Mutating a minibinder against competence protein J

The target is competence protein J (ComJ) from Arcobacteraceae, and the sequence used here may be a single domain of it.

Target sequence: MPQTIDFKISNHEIKIKSVLFSQENIDWDDEGLEQGVSFGKGYAIFDPIAEGEFFAKINISLKNSYEKDKNALRAIVIPFEVINPENIYLSSMETIQKVDIDLEKAEYSLYFEVCEPEDIDEVYYNITFVKEKAEARYLIDDIFGAKKDDKLF

The binder is a helical protein of 71 residues.

Starting binder sequence: MPYYPDLENLSEEEMEELVDMFLEAVRSGSDPGNIRDFVEEVYDENGSDEPPTAREKKELQRRIYRALRRR

In silico complex, binder last:
Amino acid sequence: MPQTIDFKISNHEIKIKSVLFSQENIDWDDEGLEQGVSFGKGYAIFDPIAEGEFFAKINISLKNSYEKDKNALRAIVIPFEVINPENIYLSSMETIQKVDIDLEKAEYSLYFEVCEPEDIDEVYYNITFVKEKAEARYLIDDIFGAKKDDKLF
Amino acid sequence: MPYYPDLENLSEEEMEELVDMFLEAVRSGSDPGNIRDFVEEVYDENGSDEPPTAREKKELQRRIYRALRRR
């Protein structure tokens, strides 16, 4: 069952974690800032691209396969290990929201999309879990210089 | 490319000038390339012994993107 939340984004980051709270002082590294994602075991930090502090919808879903949003201006996939499926959280600075998708303790492909429709001055984000193994990579060319299938690290 | 004596502390006016250079290239049909490469060239051609941080480069990239979005 999908979940949509109105999420307050601050400090140019959207974090997702499936690790214990005491392990949660993760932060960007330089490679991550340049590529738009920093990730590791049970966590990821995504660049929302848009500046400032603002609310945006984040759509979270579990699907059998990935379908790209037509409005995506950046799309990436990373491996994401669900360590504790009952304690997965999105955060941005002090904003914390529980992920209520029915996930298993397993490795997933996590698809992250930054979406900006051309006809509305709006941004939204999609996070899609697919129970599969995937190499971390860009999924589309973008204006920032990403090329489809280039590897993320 | 204009010369900027303090690339680490670009003024709002200097940032806007760089953004306008990218936009004019797009409008005129001159291919400025992608945003990342444009920003790298700004810093390379203005020649600093100390490279800019990833955050500094990202700030200019975001400003260029925002301006493209609004046109």

The site on ComJ is largely acidic, with hydrophobic patches among the charges. It includes a helix bearing Leu33 and Glu34, and loops bearing His12, Asp47 to Glu51, Glu116, Ile143 and Phe144. The binder lays its third helix across this surface, while the start of its second helix meets the loop around target Ile143.

All structures and outcomes here are computed, with binding judged from predicted interfaces and never measured. Each variant is made from the best design so far, called the reference, and compared with it.

The first variant carries R55L. Binder Arg55, in the third helix, rests against target Leu33. The predicted effect on binding is neutral, and the reference stays. The leucine only grazes Leu33, so a more hydrophobic side chain seems to add little here. Elsewhere, binder Arg69 gains a salt bridge to target Asp121, and binder Arg36 loses a backbone hydrogen bond to target Phe144.

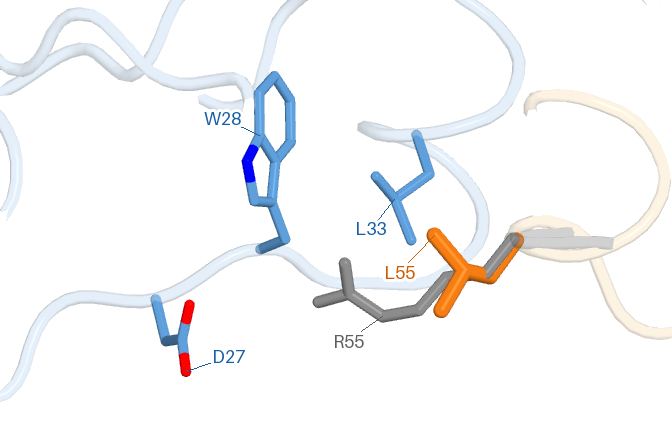
R55L beside target Asp27, Trp28 and Leu33, with the old side chain in gray, the new one in orange and target residues in blue. Dashes in these pictures mark polar contacts in a single prediction; the text follows the consensus of the predictions, so the two can differ.

The next variant combines R36H, Y65R and L68V. Binder Arg36, in the second helix, hydrogen bonds to the backbone of target Glu34 and Phe144. Binder Tyr65 lies against target Ile49, Ile143 and Phe144 and hydrogen bonds to Glu116, while binder Leu68 just reaches target Ile143. With these mutations, binding is expected to weaken, and they are dropped. The variant cannot be placed reliably on ComJ. Removing a ring from a hydrophobic patch is a plausible cause, though any of the three could contribute.

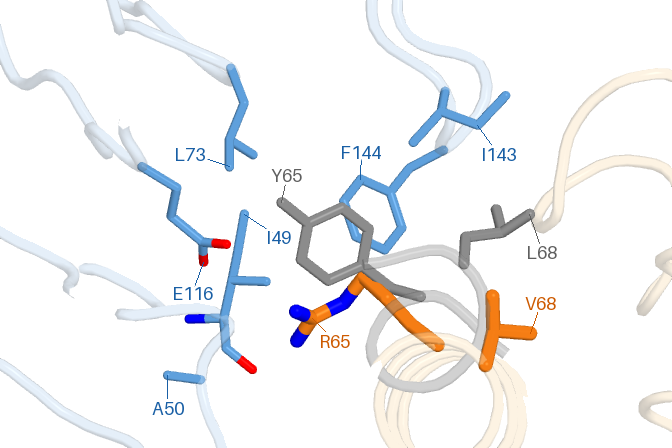
Y65R and L68V, laid onto the reference pose, with target Ile49, Glu116, Ile143 and Phe144.

R55F and E59K are tried together. Binder Arg55 touches target Leu33, and binder Glu59 sits near the like charge of target Glu51. Predicted recognition of the target is essentially unchanged, so neither is kept. The phenylalanine only brushes Leu33 and the lysine finds no lasting partner, although binder Arg63 now pairs with target Glu51. Removing an apparent repulsion need not pay, perhaps because water already screens it.

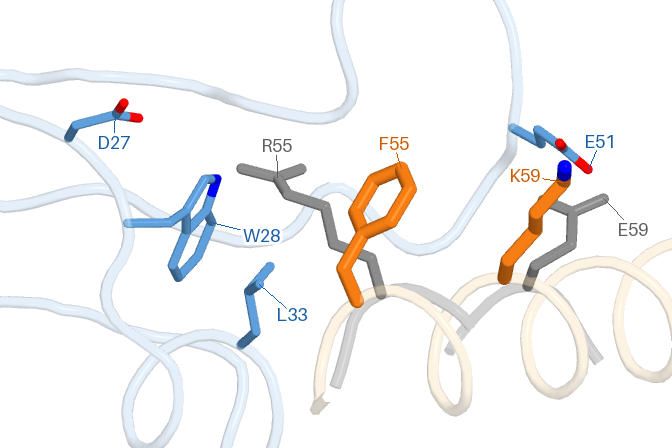
R55F and E59K with target Trp28, Leu33 and Glu51.

Another variant carries R36K, R55Y and Y65V, replacing the binder arginine that bonds to the target backbone, the arginine on target Leu33 and the tyrosine beside target Phe144. The combination is predicted to harm binding and is set aside. No dependable complex emerges. Valine is hydrophobic but has neither the reach nor the hydroxyl of tyrosine, which may matter, though its effect is not isolated.

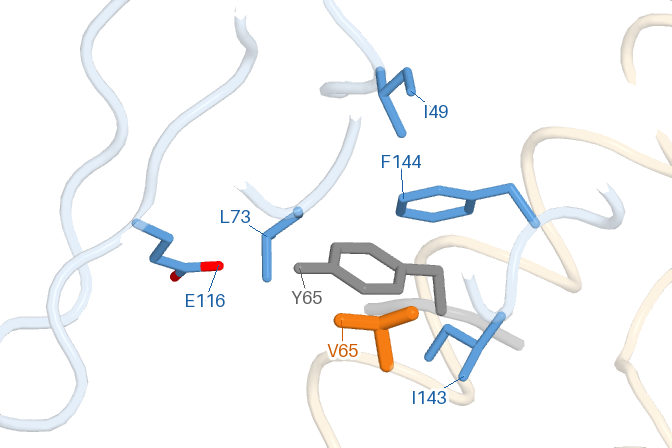
Y65V with target Ile49, Leu73, Glu116, Ile143 and Phe144.

K57Y changes a third-helix lysine of the binder that forms a salt bridge with target Glu34. This variant is predicted to bind less tightly than the reference, which is retained. Its position on the target becomes uncertain. Tyrosine cannot supply the positive charge, suggesting that the ion pair helps hold this end of the helix.

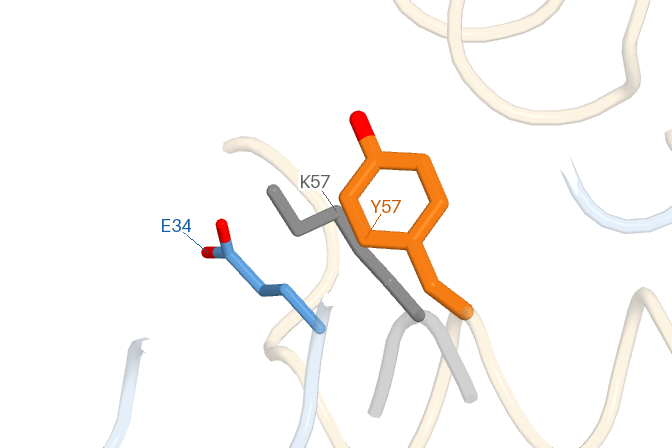
K57Y beside target Glu34.

R69F alters the other end of that helix, where binder Arg69 forms a salt bridge with target Glu116 and hydrogen bonds to the backbone of Pro117. In the prediction, the variant underperforms the reference and is discarded. It has no well-defined placement. A phenyl ring offers neither charge nor hydrogen bond donors, so it probably suits this acidic loop poorly.

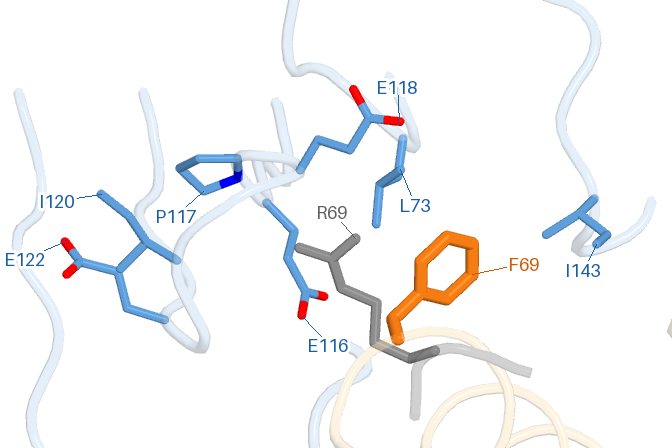
R69F among target Glu116, Pro117, Glu118 and Ile120.

M1L and A54V come next. Binder Met1 has no stable contact with ComJ, and binder Ala54, in the third helix, touches target Leu33. The predicted outlook for binding is strongly positive, and this variant becomes the reference. Leu1 remains uninvolved, whereas Val54 meets target Asp30, Leu33 and Glu34. Binder Phe22 also reaches target Ile143, and binder Arg36 shifts its hydrogen bond from the backbone of target Glu34 to that of Gly145, leaving the like charge of target Arg74. Valine filling space against the target helix is the likeliest explanation, although it is not tested alone.

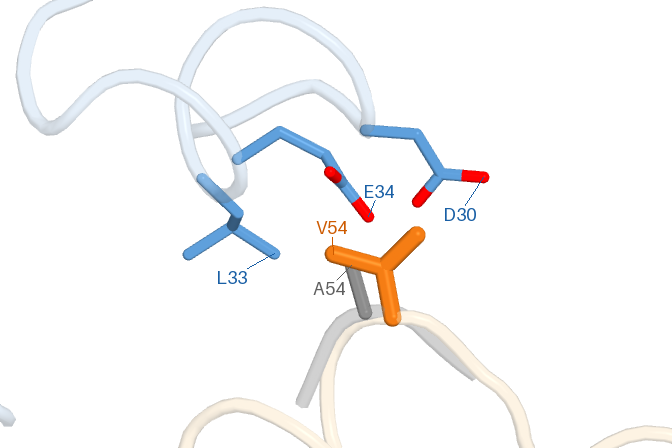
A54V against target Asp30, Leu33 and Glu34.

On this background, R62T, Y65R and R69H are combined. Binder Arg62 touches target His12 and Glu51 and pairs with Asp47, binder Tyr65 contacts target Ile49, Glu116 and Phe144, and binder Arg69 pairs with target Glu116. Once they are applied, modelled binding weakens sharply, and the reference stands. The complex is no longer predicted with confidence. Contacts along much of the third helix are at stake together, so no single mutation can be blamed.

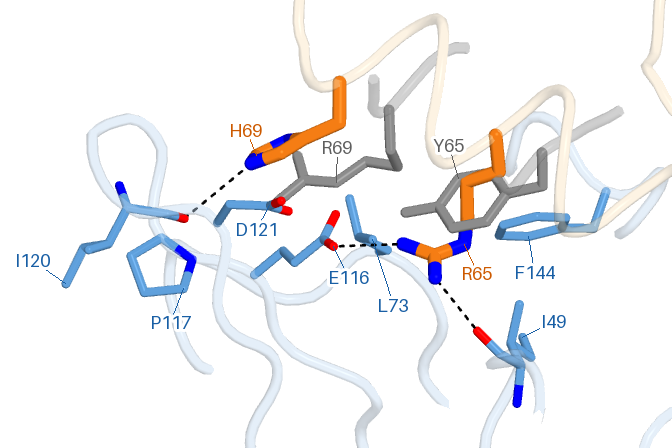
Y65R and R69H with target Ile49, Glu116, Pro117 and Phe144.

I35V shortens a residue in the binder's second helix. Ile35 makes a backbone hydrogen bond with target Ile143 and nestles against both Ile143 and Phe144. Predicted recognition is far poorer, and the mutation is not kept. Valine preserves the hydrogen bond and the Ile143 contact but falls short of Phe144, and binder Tyr65 lies less closely against target Glu116. One missing carbon may be enough to leave this hydrophobic patch underfilled.

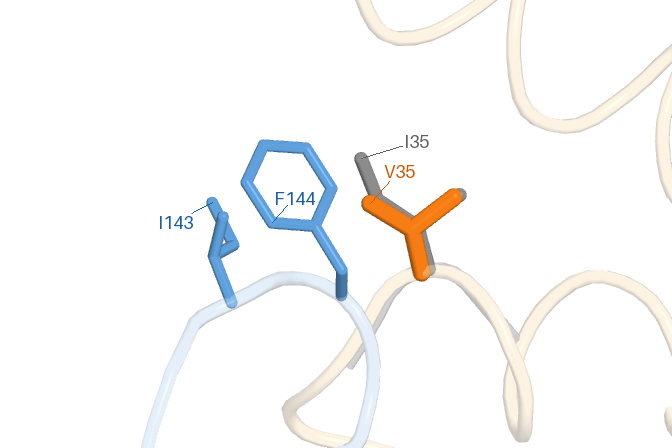
I35V beside target Ile143 and Phe144.

The following variant carries I35R, K57P and R63S. Binder Ile35 sits on target Ile143 and Phe144, binder Lys57 pairs with target Glu34, and binder Arg63 skims target Glu51. The set is predicted to be very harmful to binding and is dropped. No reliable placement is found. Arginine brings charge to a hydrophobic patch, and proline both removes a salt bridge and tends to disrupt helices, so either might suffice.

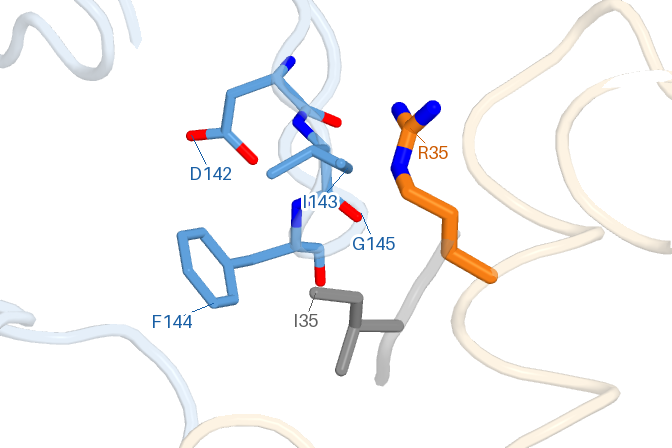
I35R, laid onto the reference pose, with target Asp142, Ile143, Phe144 and Gly145.

M15L is paired with R66Y. Binder Met15, in the first helix, has no consistent target contact, while binder Arg66, in the third, forms a salt bridge with target Glu51. The variant is expected to bind about as tightly as the reference, which stays in place. Leu15 remains out of contact, but Tyr66 rests on target Ala50 and Glu116 and hydrogen bonds to the latter. These gains may offset the lost salt bridge and the contacts that binder Phe22, Asn34 and Ile35 give up on the target's Ile143 and Phe144 patch.

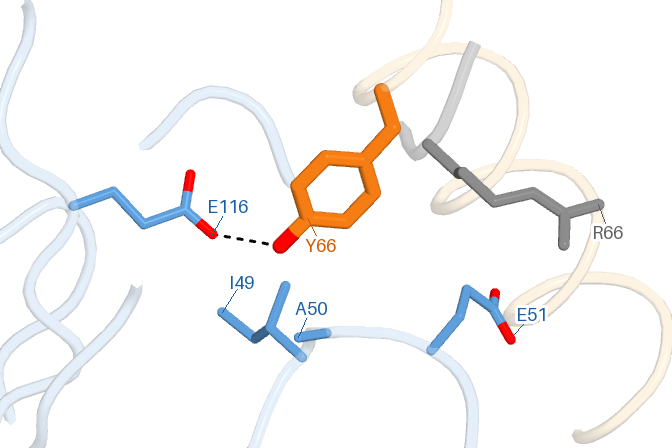
R66Y with target Ile49, Ala50, Glu51 and Glu116.

R55N, R63E and R69G replace three binder arginines, which respectively touch target Leu33, graze Glu51 and pair with Glu116. The variant is computed to fall far below the reference and is abandoned. Its binding mode is unresolved. Stripping positive charge from a helix facing an acidic surface is a likely cause, and glycine may also loosen the helix end.

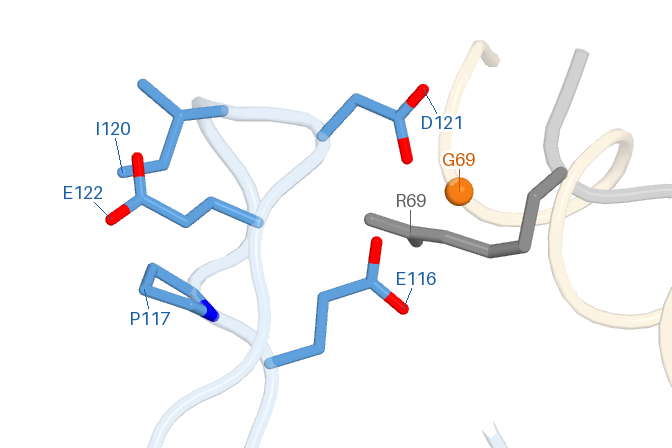
R69G with target Glu116, Pro117, Ile120 and Asp121.

R66M returns to the binder arginine paired with target Glu51. The predicted outlook is strongly negative, so the arginine remains. Methionine touches target Ala50 and Glu51, and binder Gln61 reaches target Phe144, but binder Phe22 loses target Ile143 and binder Tyr65 sits less snugly on target Glu116. Since tyrosine at position 66 is tolerated alongside M15L, charge itself appears dispensable. What methionine may lack is a polar group able to bond with a nearby carboxylate.

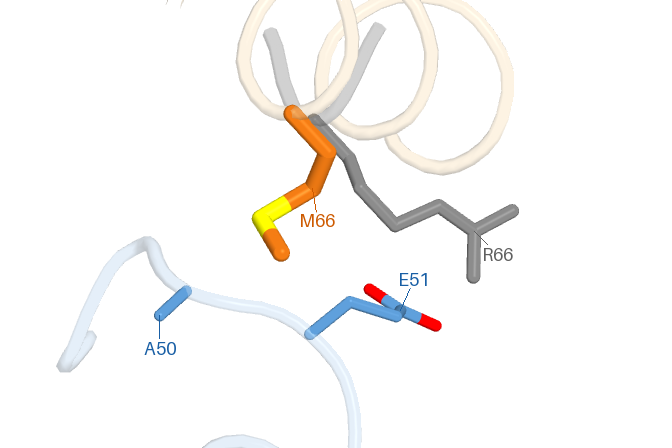
R66M beside target Ala50 and Glu51.

I35L exchanges the binder isoleucine on target Ile143 and Phe144 for its isomer. With this mutation, binding is expected to strengthen, and the variant becomes the reference. Leucine keeps the same backbone hydrogen bond and the same hydrophobic partners, so the contacts alone do not explain the gain. It retains the bulk that valine lacks, and its branching may fit the patch or the helix better.

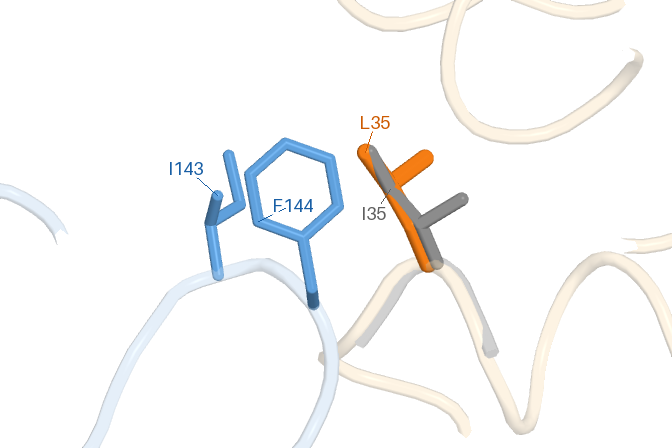
I35L against target Ile143 and Phe144.

F22Y, L35R and K58F are then introduced together. Binder Phe22 touches target Ile143, and binder Leu35 covers target Ile143 and Phe144. Binder Lys58 lies along target Leu33, hydrogen bonds to its backbone and pairs with target Asp47. Modelled recognition is much poorer, and none is carried forward. The variant lacks a credible placement. It adds polarity at a hydrophobic patch and removes it where a charge has a partner, and both could contribute.

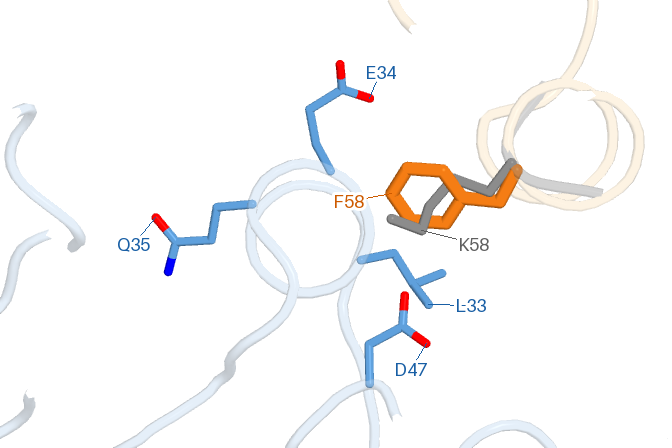
K58F, laid onto the reference pose, with target Leu33, Glu34, Gln35 and Asp47.

Y65R is now tested alone. In this reference, binder Tyr65 hydrogen bonds to target Glu116 and lies against Ile143 and Phe144. The mutation is predicted to be severely harmful to binding, and the tyrosine stays. The binder's position cannot be established. Arginine could in principle pair with Glu116, but it probably cannot replace the ring on the hydrophobic residues. This loss may also underlie the earlier combinations that changed Tyr65.

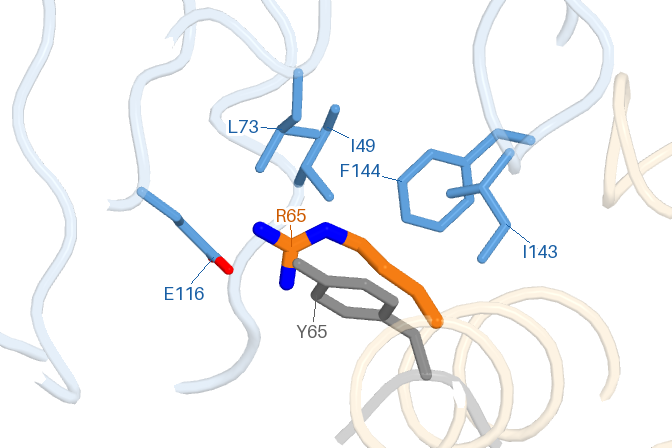
Y65R, laid onto the reference pose, with target Ile49, Leu73, Glu116, Ile143 and Phe144.

R55L, E59D and R62Y are combined in the third helix. Binder Arg55 now only skims target His12, Trp28 and Leu33, and binder Glu59 lies near target Glu51. Binder Arg62 touches target His12, Ile49 and Glu51, pairs with Asp47 and hydrogen bonds to the Ile49 backbone. This variant is predicted to bind more tightly than the reference, and replaces it. Leu55 settles on target His12 and Leu33, Asp59 hydrogen bonds to target His12, and Tyr62 covers target Ile49 and Ala50. Binder Arg63 gains a salt bridge to target Glu51, while binder Asn34 and Arg36 lose contacts with target Phe144. Closer packing and the new polar bonds may outweigh the losses. R55L alone was neutral on the starting design, so the gain may depend on the other mutations or on the changed background.

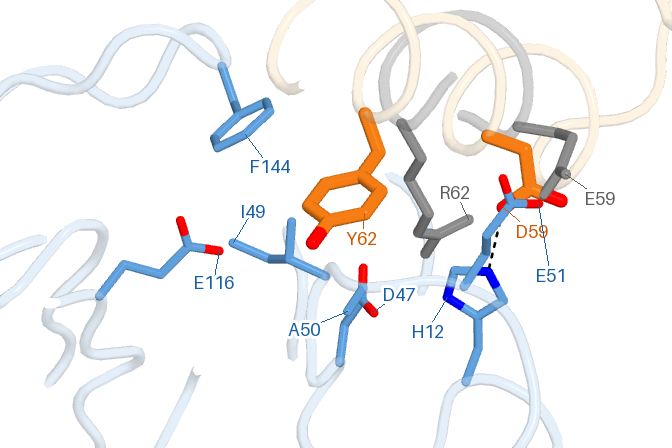
R62Y and E59D with target His12, Asp47, Ile49, Ala50 and Glu51.

The best design overall carries M1L, I35L, A54V, R55L, E59D and R62Y. Its interface is confidently modelled, and it is predicted to bind far better than the starting design.

Final binder sequence: LPYYPDLENLSEEEMEELVDMFLEAVRSGSDPGNLRDFVEEVYDENGSDEPPTVLEKKDLQYRIYRALRRR

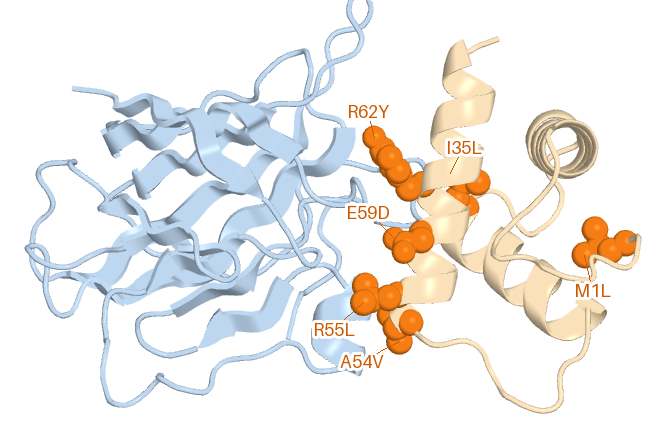
The final complex, with the target in pale blue, the binder in pale orange and side chains that differ from the start as orange spheres.

The predictions favor a binder that covers ComJ's hydrophobic patches and meets the surrounding acids with polar partners. Target Ile143 and Phe144 are best served by leucine at binder position 35 and tyrosine at 65, whose hydroxyl also reaches target Glu116. Valine at 54 appears to suit the target helix around Leu33, and Leu55, Asp59 and Tyr62 are favored as a group along target His12, Ile49 and Ala50. Around these, the predictions favor keeping lysine at binder position 57 and arginine at 69, along with a side chain able to bond to a carboxylate at 66. Binder Lys58 also stays paired with target Asp47, though it is never tested alone. The changes to avoid are shortening position 35, replacing the ring at 65, and trading the charges at 57, 66 or 69 for side chains that cannot make up the lost polar bonds.